Side-chain changes in a minibinder against a Bacillaceae DUF2399 domain-containing protein

A loop phenylalanine stood out in the site on the target, a DUF2399 domain-containing protein from Bacillaceae: the first two helices of a 91-residue minibinder both lay against it. All structures and binding effects described here were inferred by computation, and none was measured.

Target sequence: MQRITDVYPAIADRVWIVENSGVYSSLLDSVPNAPLICTHGQFKLAALQLMDMLVDSNVTLVYAGDIDPEGVAMADRLLARYPYGAKLWRMDVSSYHQSLSDNHMEAERLAKLLNVTNEALLPVVREMKEEGKAGYQEGLLSLLAEDLHQGLVGK

Starting binder: NDEDEFEELIDKNAIAILRPLHPKYKAEVKKTGDKKKVRRAFVRKAASALKTFSKIFEAFSDEGEDGLEDFLDENPELKKLFKKLKKAKKR

In silico complex, binder last:
């Protein structure tokens, strides 16, 4: 495996994290050399251990998940675990609207948003409560791929 | 169930691969003094390891043992790794 050259120093200090394995596979097809990690449940303990090691090594975790109550709850937990080592990636209000589906959420599912505490997530939480719809990462694939590409080549 | 047991096997083996990477990273930084270059290599190795295990799990999750076997037949290096992982679990 060929190492990443020194031409991309900013990407050496960042690891991109996605929740969805389909999104992960699609992004790697587009940007094969991206330092991208999938945190889908099958690697729960391994992913946590890796993220701990990365933050200990002064690598910034850049996290994107589905923009729905479960995905926002996972983002909230990640930000609580790494208050200085993690940040959100395409989980803002504009990204939420681009990621929308026609699927309305039940009130019970929306109630999960009451537990979200991180201020960075509150704008999208409010918007999600108002819209009542789930957002899906698949609707953001082109934006996520462009972000990864710019991170590798665009100094 | 079978998928839950397979997920646990993959997670345990991913941890086993990842765990020694951090001490190796710290040792290499101390030896070479090039923290940025060594970090980049560490990140690439760790991400590659998780990618490998994610693909193995996905093949099983999507098509069961037949799908996993087909995937491993197309990826001989991974087939050898997977046989080693199954053997280590029985110890």
């Amino acid at each position: 495996m060929q190492r990443i050259t020194d031409v991309y120093p900013a990407i050496a200090d960042r690891v991109w994290i996605v929740e969805n394995s389909g999104v992960y596979s699609s992004l790697l097809d587009s940007v094969p050399n991206a330092p991208l990690i999938c945190t889908h449940g099958q690697f729960k303990l391994a992913a946590l251990q890796l993220m701990d090691m990365l933050v200990d090594s002064n690598v910034t975790l850049v996290y994107a998940g589905d923009i729905d109550p479960e995905g926002v709850a996972m983002a909230d937990r990640l930000l609580a675990r790494y208050p200085y080592g993690a940040k959100l990636w395409r989980m803002d209000v504009s990204s939420y609207h681009q990621s929308l589906s026609d699927n309305h959420m039940e009130a019970e599912r929306l109630a999960k948003l009451l537990n979200v505490t991180n201020e960075a997530l509150l704008p999208v939480v409010r918007e999600m409560k108002e819209e009542g719809k789930a957002g899906y990462q698949e609707g953001l694939l082109s934006l996520l791929a462009e972000d990864l590409h710019q991170g590798l080549v665009g100094k | 169930n079978d998928e839950d047991e397979f997920e646990e096997l993959i997670d345990k083996n991913a941890i086993a691969i990842l765990r020694p990477l951090h001490p190796k990273y710290k040792a290499e930084v101390k030896k070479t003094g090039d923290k940025k270059k060594v970090r980049r290599a560490f990140v690439r190795k760790a991400a590659s390891a998780l990618k490998t295990f994610s693909k193995i799990f996905e093949a099983f999750s999507d098509e069961g043992e037949d799908g996993l076997e087909d995937f491993l037949d197309e990826n001989p290096e991974l087939k050898k790794l997977f046989k080693k992982l199954k053997k280590a679990k029985k110890r």

Each step changed the parent, the best design up to that point.

Introducing D11E in step 1 gave a large predicted decline in binding. In helix 1, the binder's D11 had touched target F43 and L45 and hydrogen-bonded to the backbone of L45 and A46, at the start of a helix, where a carboxylate is often well suited. The variant could not be placed reliably, so a poor fit of the longer side chain in this setting was only an inference. The parent was kept.

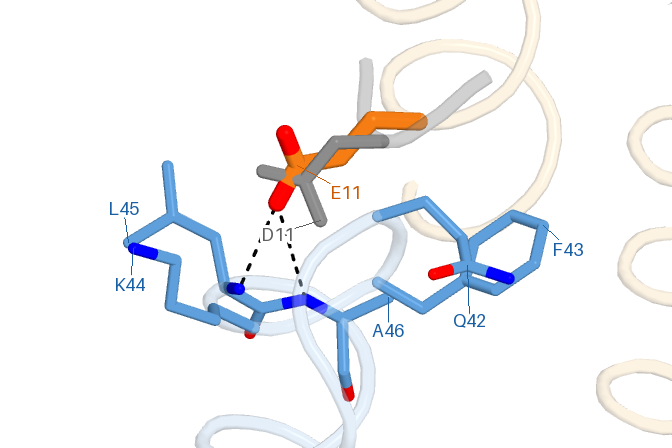
D11E beside target F43, K44, L45 and A46, with the old side chain gray, the new one orange and target residues blue. Here and below, any dashes link polar atoms that lie close in one sampled model; the description keeps to bonds found in a majority of the models.

Introduced in step 2, A47M was a predicted improvement. In helix 2, alanine had only grazed target I37, whereas methionine reached V15, P35, I37 and L50. Its long, flexible side chain probably filled a hydrophobic space that alanine left open. The change was carried forward.

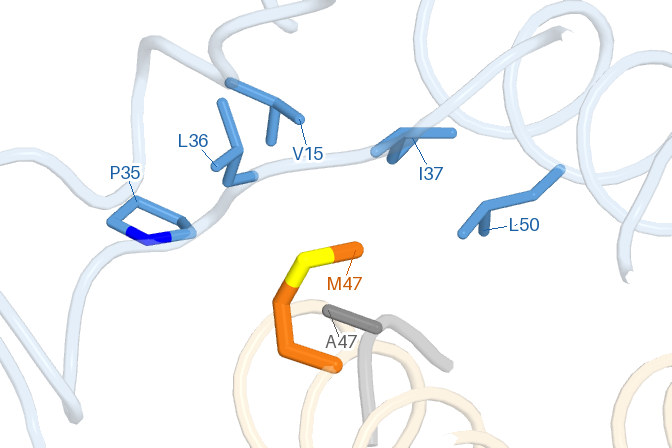
A47M with target V15, P35, I37 and L50.

After Y25H+S54E in step 3, the binder was predicted to bind tighter. E54 in helix 2 kept the serine's contact with target F43 and added a hydrogen bond to Y24, while H25 in helix 1 touched target S57 more lightly than tyrosine had. The new bond offered a plausible explanation, although neither change was isolated. Both entered the parent.

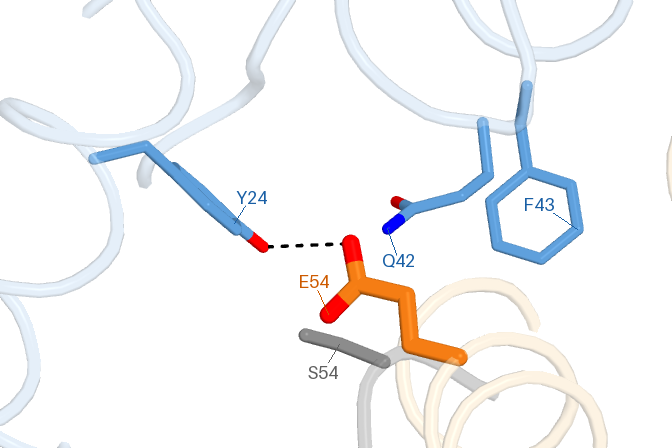
S54E with target Y24, Q42 and F43.

In step 4, I10W+H22A+F42I pushed predicted binding sharply downward. Binder I10 had rested on target F43, H22 on M53 and D56, and F42 on M53 and S57. No dependable arrangement emerged for the variant, which was dropped. Crowding by tryptophan or lost coverage of target M53 could have been responsible.

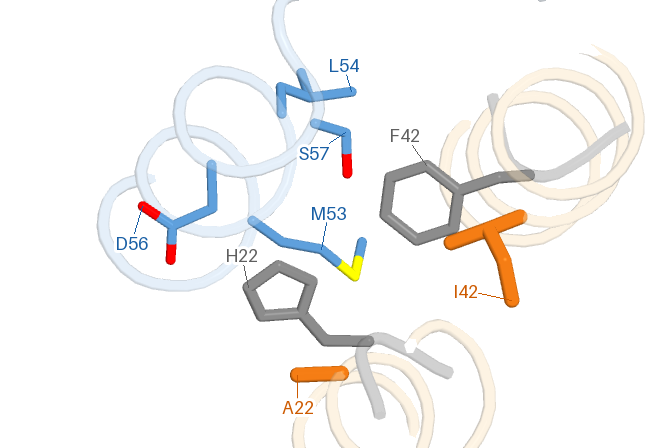
H22A+F42I with target M53, D56 and S57.

Introducing R39F+F42L in step 5 produced a large decline in modelled binding, and the parent stood. In helix 2, R39 had lain against target A12 and V59, and F42 against M53 and S57. The changes removed a charge and shrank a hydrophobic side chain, but the complex was too uncertain to show which mattered.

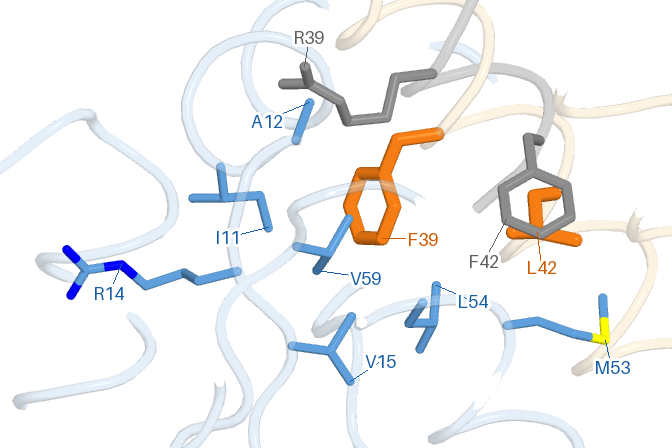
R39F+F42L with target A12, M53 and V59.

Introduced in step 6, E7T+D11H+I15T was a major predicted setback and was discarded. Along helix 1, E7 had met target Q42, D11 had bonded to the backbone of L45 and A46, and I15 had covered those same two residues. The variant had no trustworthy placement; losing the carboxylate at 11 or the nonpolar bulk at 15 may have contributed.

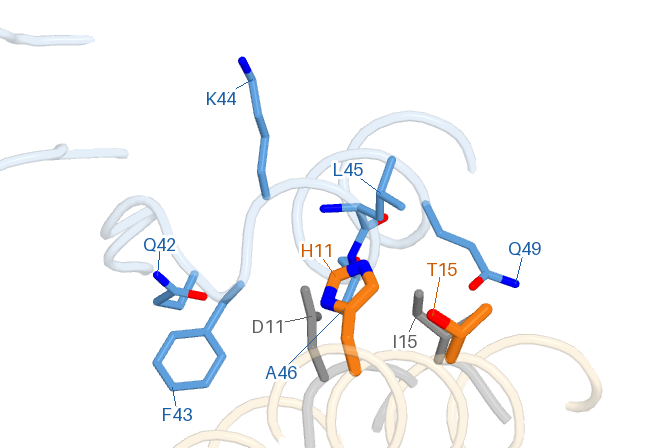
D11H+I15T with target F43, L45, A46 and Q49.

After E7Q+D11E+H22F in step 7, the binder was expected to bind tighter, and it became the parent. Binder Q7 hydrogen-bonded to the backbone of target Q42, and E11 extended the aspartate's backbone bonding to include target K44. Binder F22 stayed against target M53 and D56 without the histidine's hydrogen bond. Since D11E alone had fared badly, its effect apparently depended on the accompanying changes or on those adopted in between.

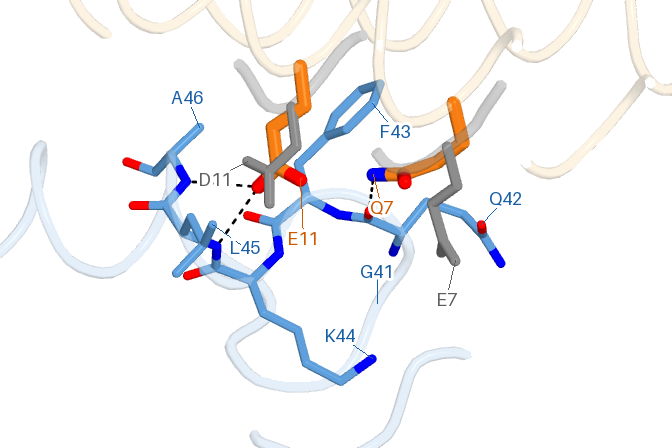
E7Q+D11E with target Q42, F43, K44, L45 and A46.

In step 8, E11D+M47Y drove computed binding far downward. Binder D11 lost the bond to the target's K44 backbone. Y47 gained contact with target Y8 and bonds to the A34 and L36 backbone, but gave up V15. Either the shorter acid or the rigid, more polar ring could have caused the decline, and neither was retained.

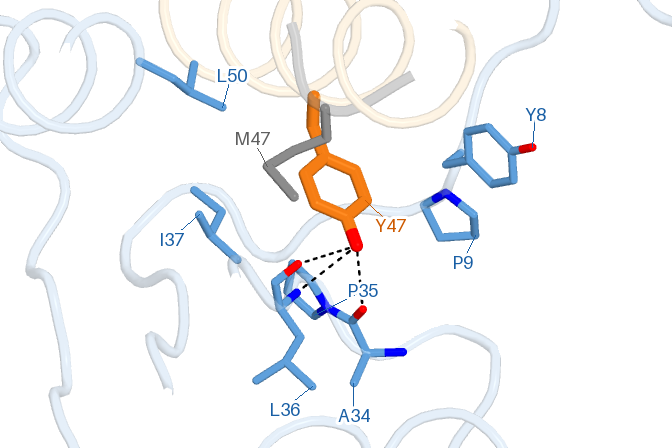
M47Y with target Y8, A34, P35, L36 and I37.

Introducing E11Q alone in step 9 brought a large predicted decline. Glutamine kept the backbone bond to target A46 but lost those to K44 and L45. Because the two side chains are nearly the same size, this pointed to the charged carboxylate, which can accept hydrogen bonds at both oxygens from the exposed amides of a helix start. E11 stayed.

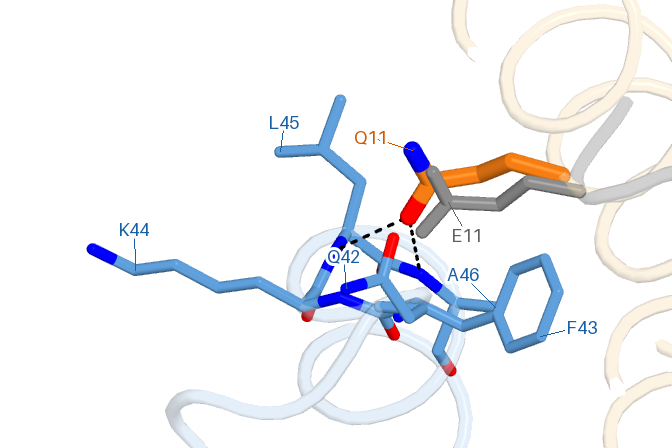
E11Q with target K44, L45 and A46.

Introduced in step 10, A14L+P23A was an improvement for modelled binding, and both changes were carried forward. In helix 1, A14 had lacked a consistent contact in the parent, whereas leucine reached target F43 and A46. Position 23 had no stable target contact before or after. Added hydrophobic burial was a likely contributor, although replacing proline might also have steadied the helix.

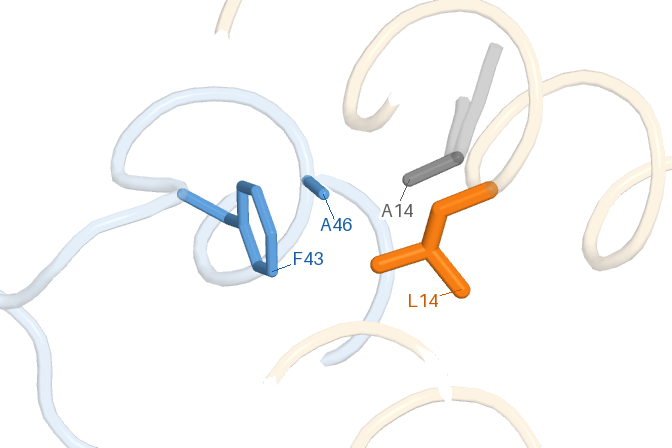
A14L with target F43 and A46.

After I10T+R39H+E54K in step 11, the binder was predicted to bind more loosely, and the parent remained. T10 still touched target F43, with less nonpolar surface to offer. H39 exchanged the arginine's contacts with target A12 and V59 for S57, and K54 stayed beside target Y24 but lost the hydrogen bond. Any of these could have been costly.

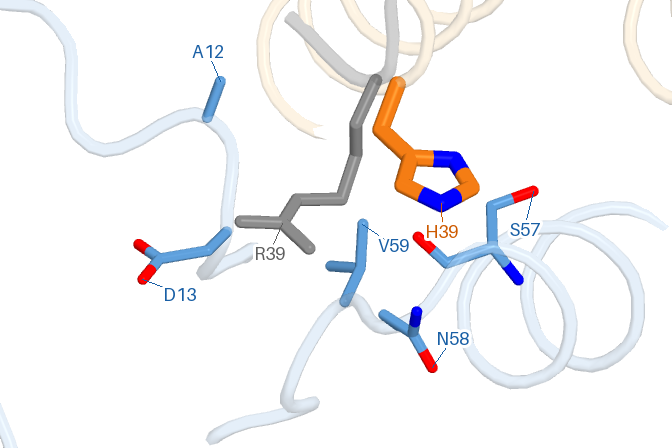
R39H with target A12, S57 and V59.

In step 12, L21A+K35E+K51R left predicted binding essentially unmoved and was not adopted. Position 21 in helix 1 made no lasting target contact either way. In helix 2, E35 gained a hydrogen bond to target N58, while R51 kept the lysine's bond to the target's L36 backbone and traded Y24 for L28 and the A34 backbone. These exchanges apparently brought no net benefit.

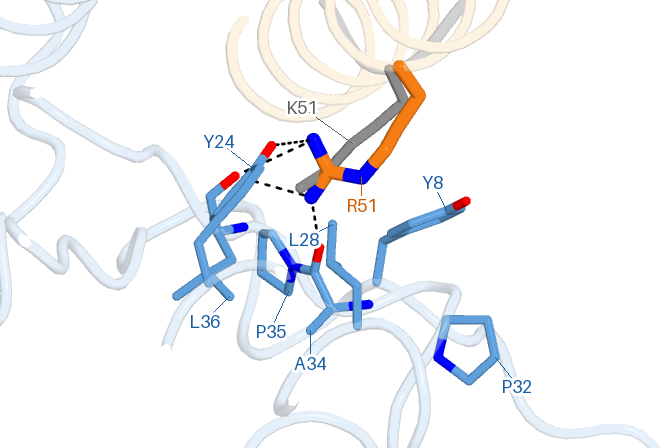
K51R with target Y24, L28, A34 and L36.

Introducing E11F+S48L in step 13 led to a steep decline in computed binding, and the pair was dropped. F11 touched only target A46 and made none of the glutamate's backbone bonds, while position 48 in helix 2 met target T5 as either serine or leucine. Given the E11Q result, the missing carboxylate was the likelier cause.

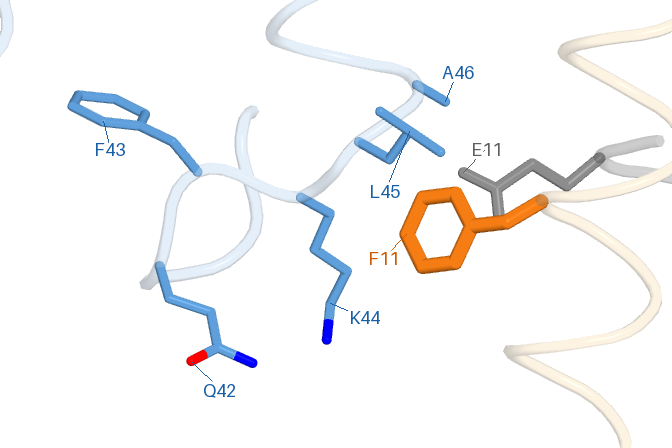
E11F with target K44, L45 and A46.

Introduced in step 14, H25Y+K35E was predicted to be neutral, so the parent was kept. Y25 lay against target S57 as histidine had, now hydrogen-bonding to its backbone, and E35 again bonded to target N58. Either ring seemed acceptable at position 25.

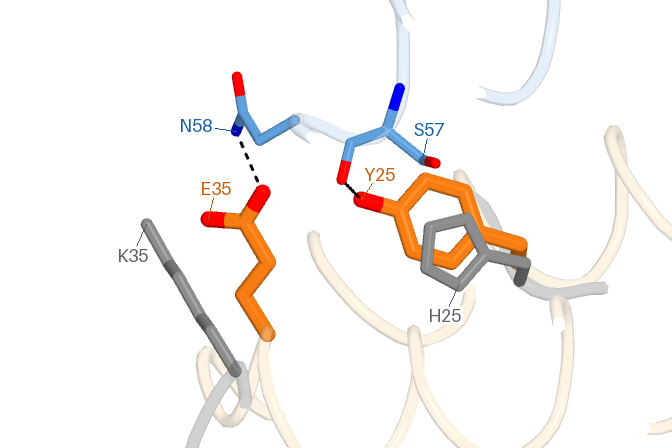
H25Y+K35E with target S57 and N58.

After R19K+R40A in step 15, the binder was expected to bind much as before, and neither change was taken up. Position 19 in helix 1 only brushed target Q49 and M53 with either side chain. In helix 2, A40 lost the arginine's contacts with target A10 and A12, which therefore appeared to contribute little.

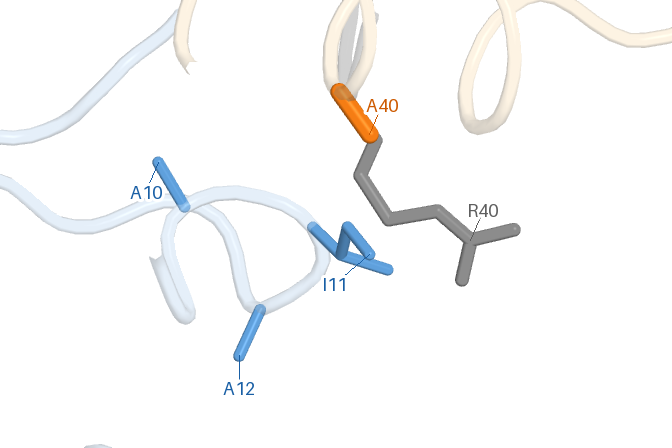
R40A with target A10, I11 and A12.

In step 16, L14A+E54D pushed modelled binding strongly downward and was rejected. Binder A14 lost target F43 and scarcely reached A46, D54 kept F43 but lost Y24, and the binder shifted on the target. Shortening side chains on both helices probably loosened their hold around F43, though the two effects could not be separated.

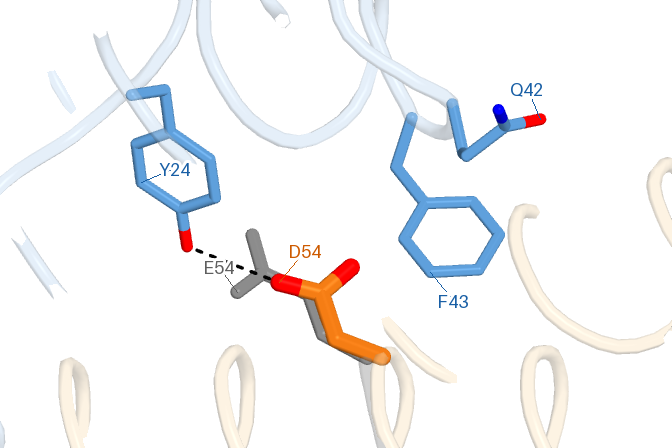
E54D with target Y24, Q42 and F43.

Introducing K35E alone in step 17 gave no appreciable shift in predicted binding. Lysine had made no regular target contact, whereas glutamate touched target S57 and bonded to N58. Binder H25 meanwhile lost its hold on S57, which may have offset the gain. The parent was unchanged.

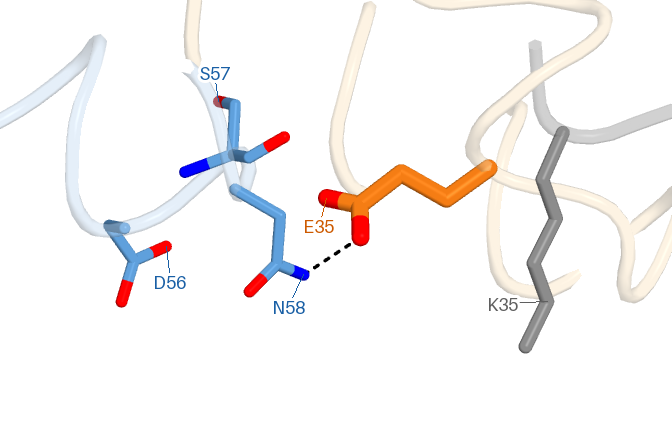
K35E with target D56, S57 and N58.

The best design overall came from step 10 and carried E7Q+D11E+A14L+H22F+P23A+Y25H+A47M+S54E. It was predicted to bind far better than the starting binder, with a confidently modelled interface.

Final binder: NDEDEFQELIEKNLIAILRPLFAKHKAEVKKTGDKKKVRRAFVRKAMSALKTFEKIFEAFSDEGEDGLEDFLDENPELKKLFKKLKKAKKR

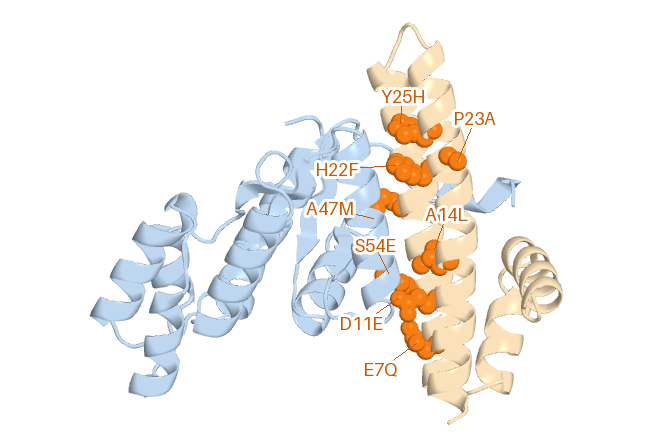
The whole final complex, with the target pale blue, the binder pale orange and side chains that differ from the start as orange spheres.

The predictions favored a carboxylate at binder position 11 facing the target's K44 to A46 backbone, with glutamate succeeding in a design that also held Q7 and F22. They favored a flexible hydrophobe, M47, against target V15, P35 and I37. Combined changes further supported nonpolar bulk around target F43 from binder I10 and L14, and an acid at 54 long enough to reach target Y24. They also argued for keeping R39 near target A12 and V59, and rings at 22 and 42 over target M53. Binder positions 19, 21, 25, 35, 40 and 51 tolerated the alternatives tried, and an extra hydrogen bond to target N58 brought no evident gain. The predictions weighed most clearly against an uncharged residue at 11 and, with less certainty about individual positions, against shorter side chains at 14, 42 and 54.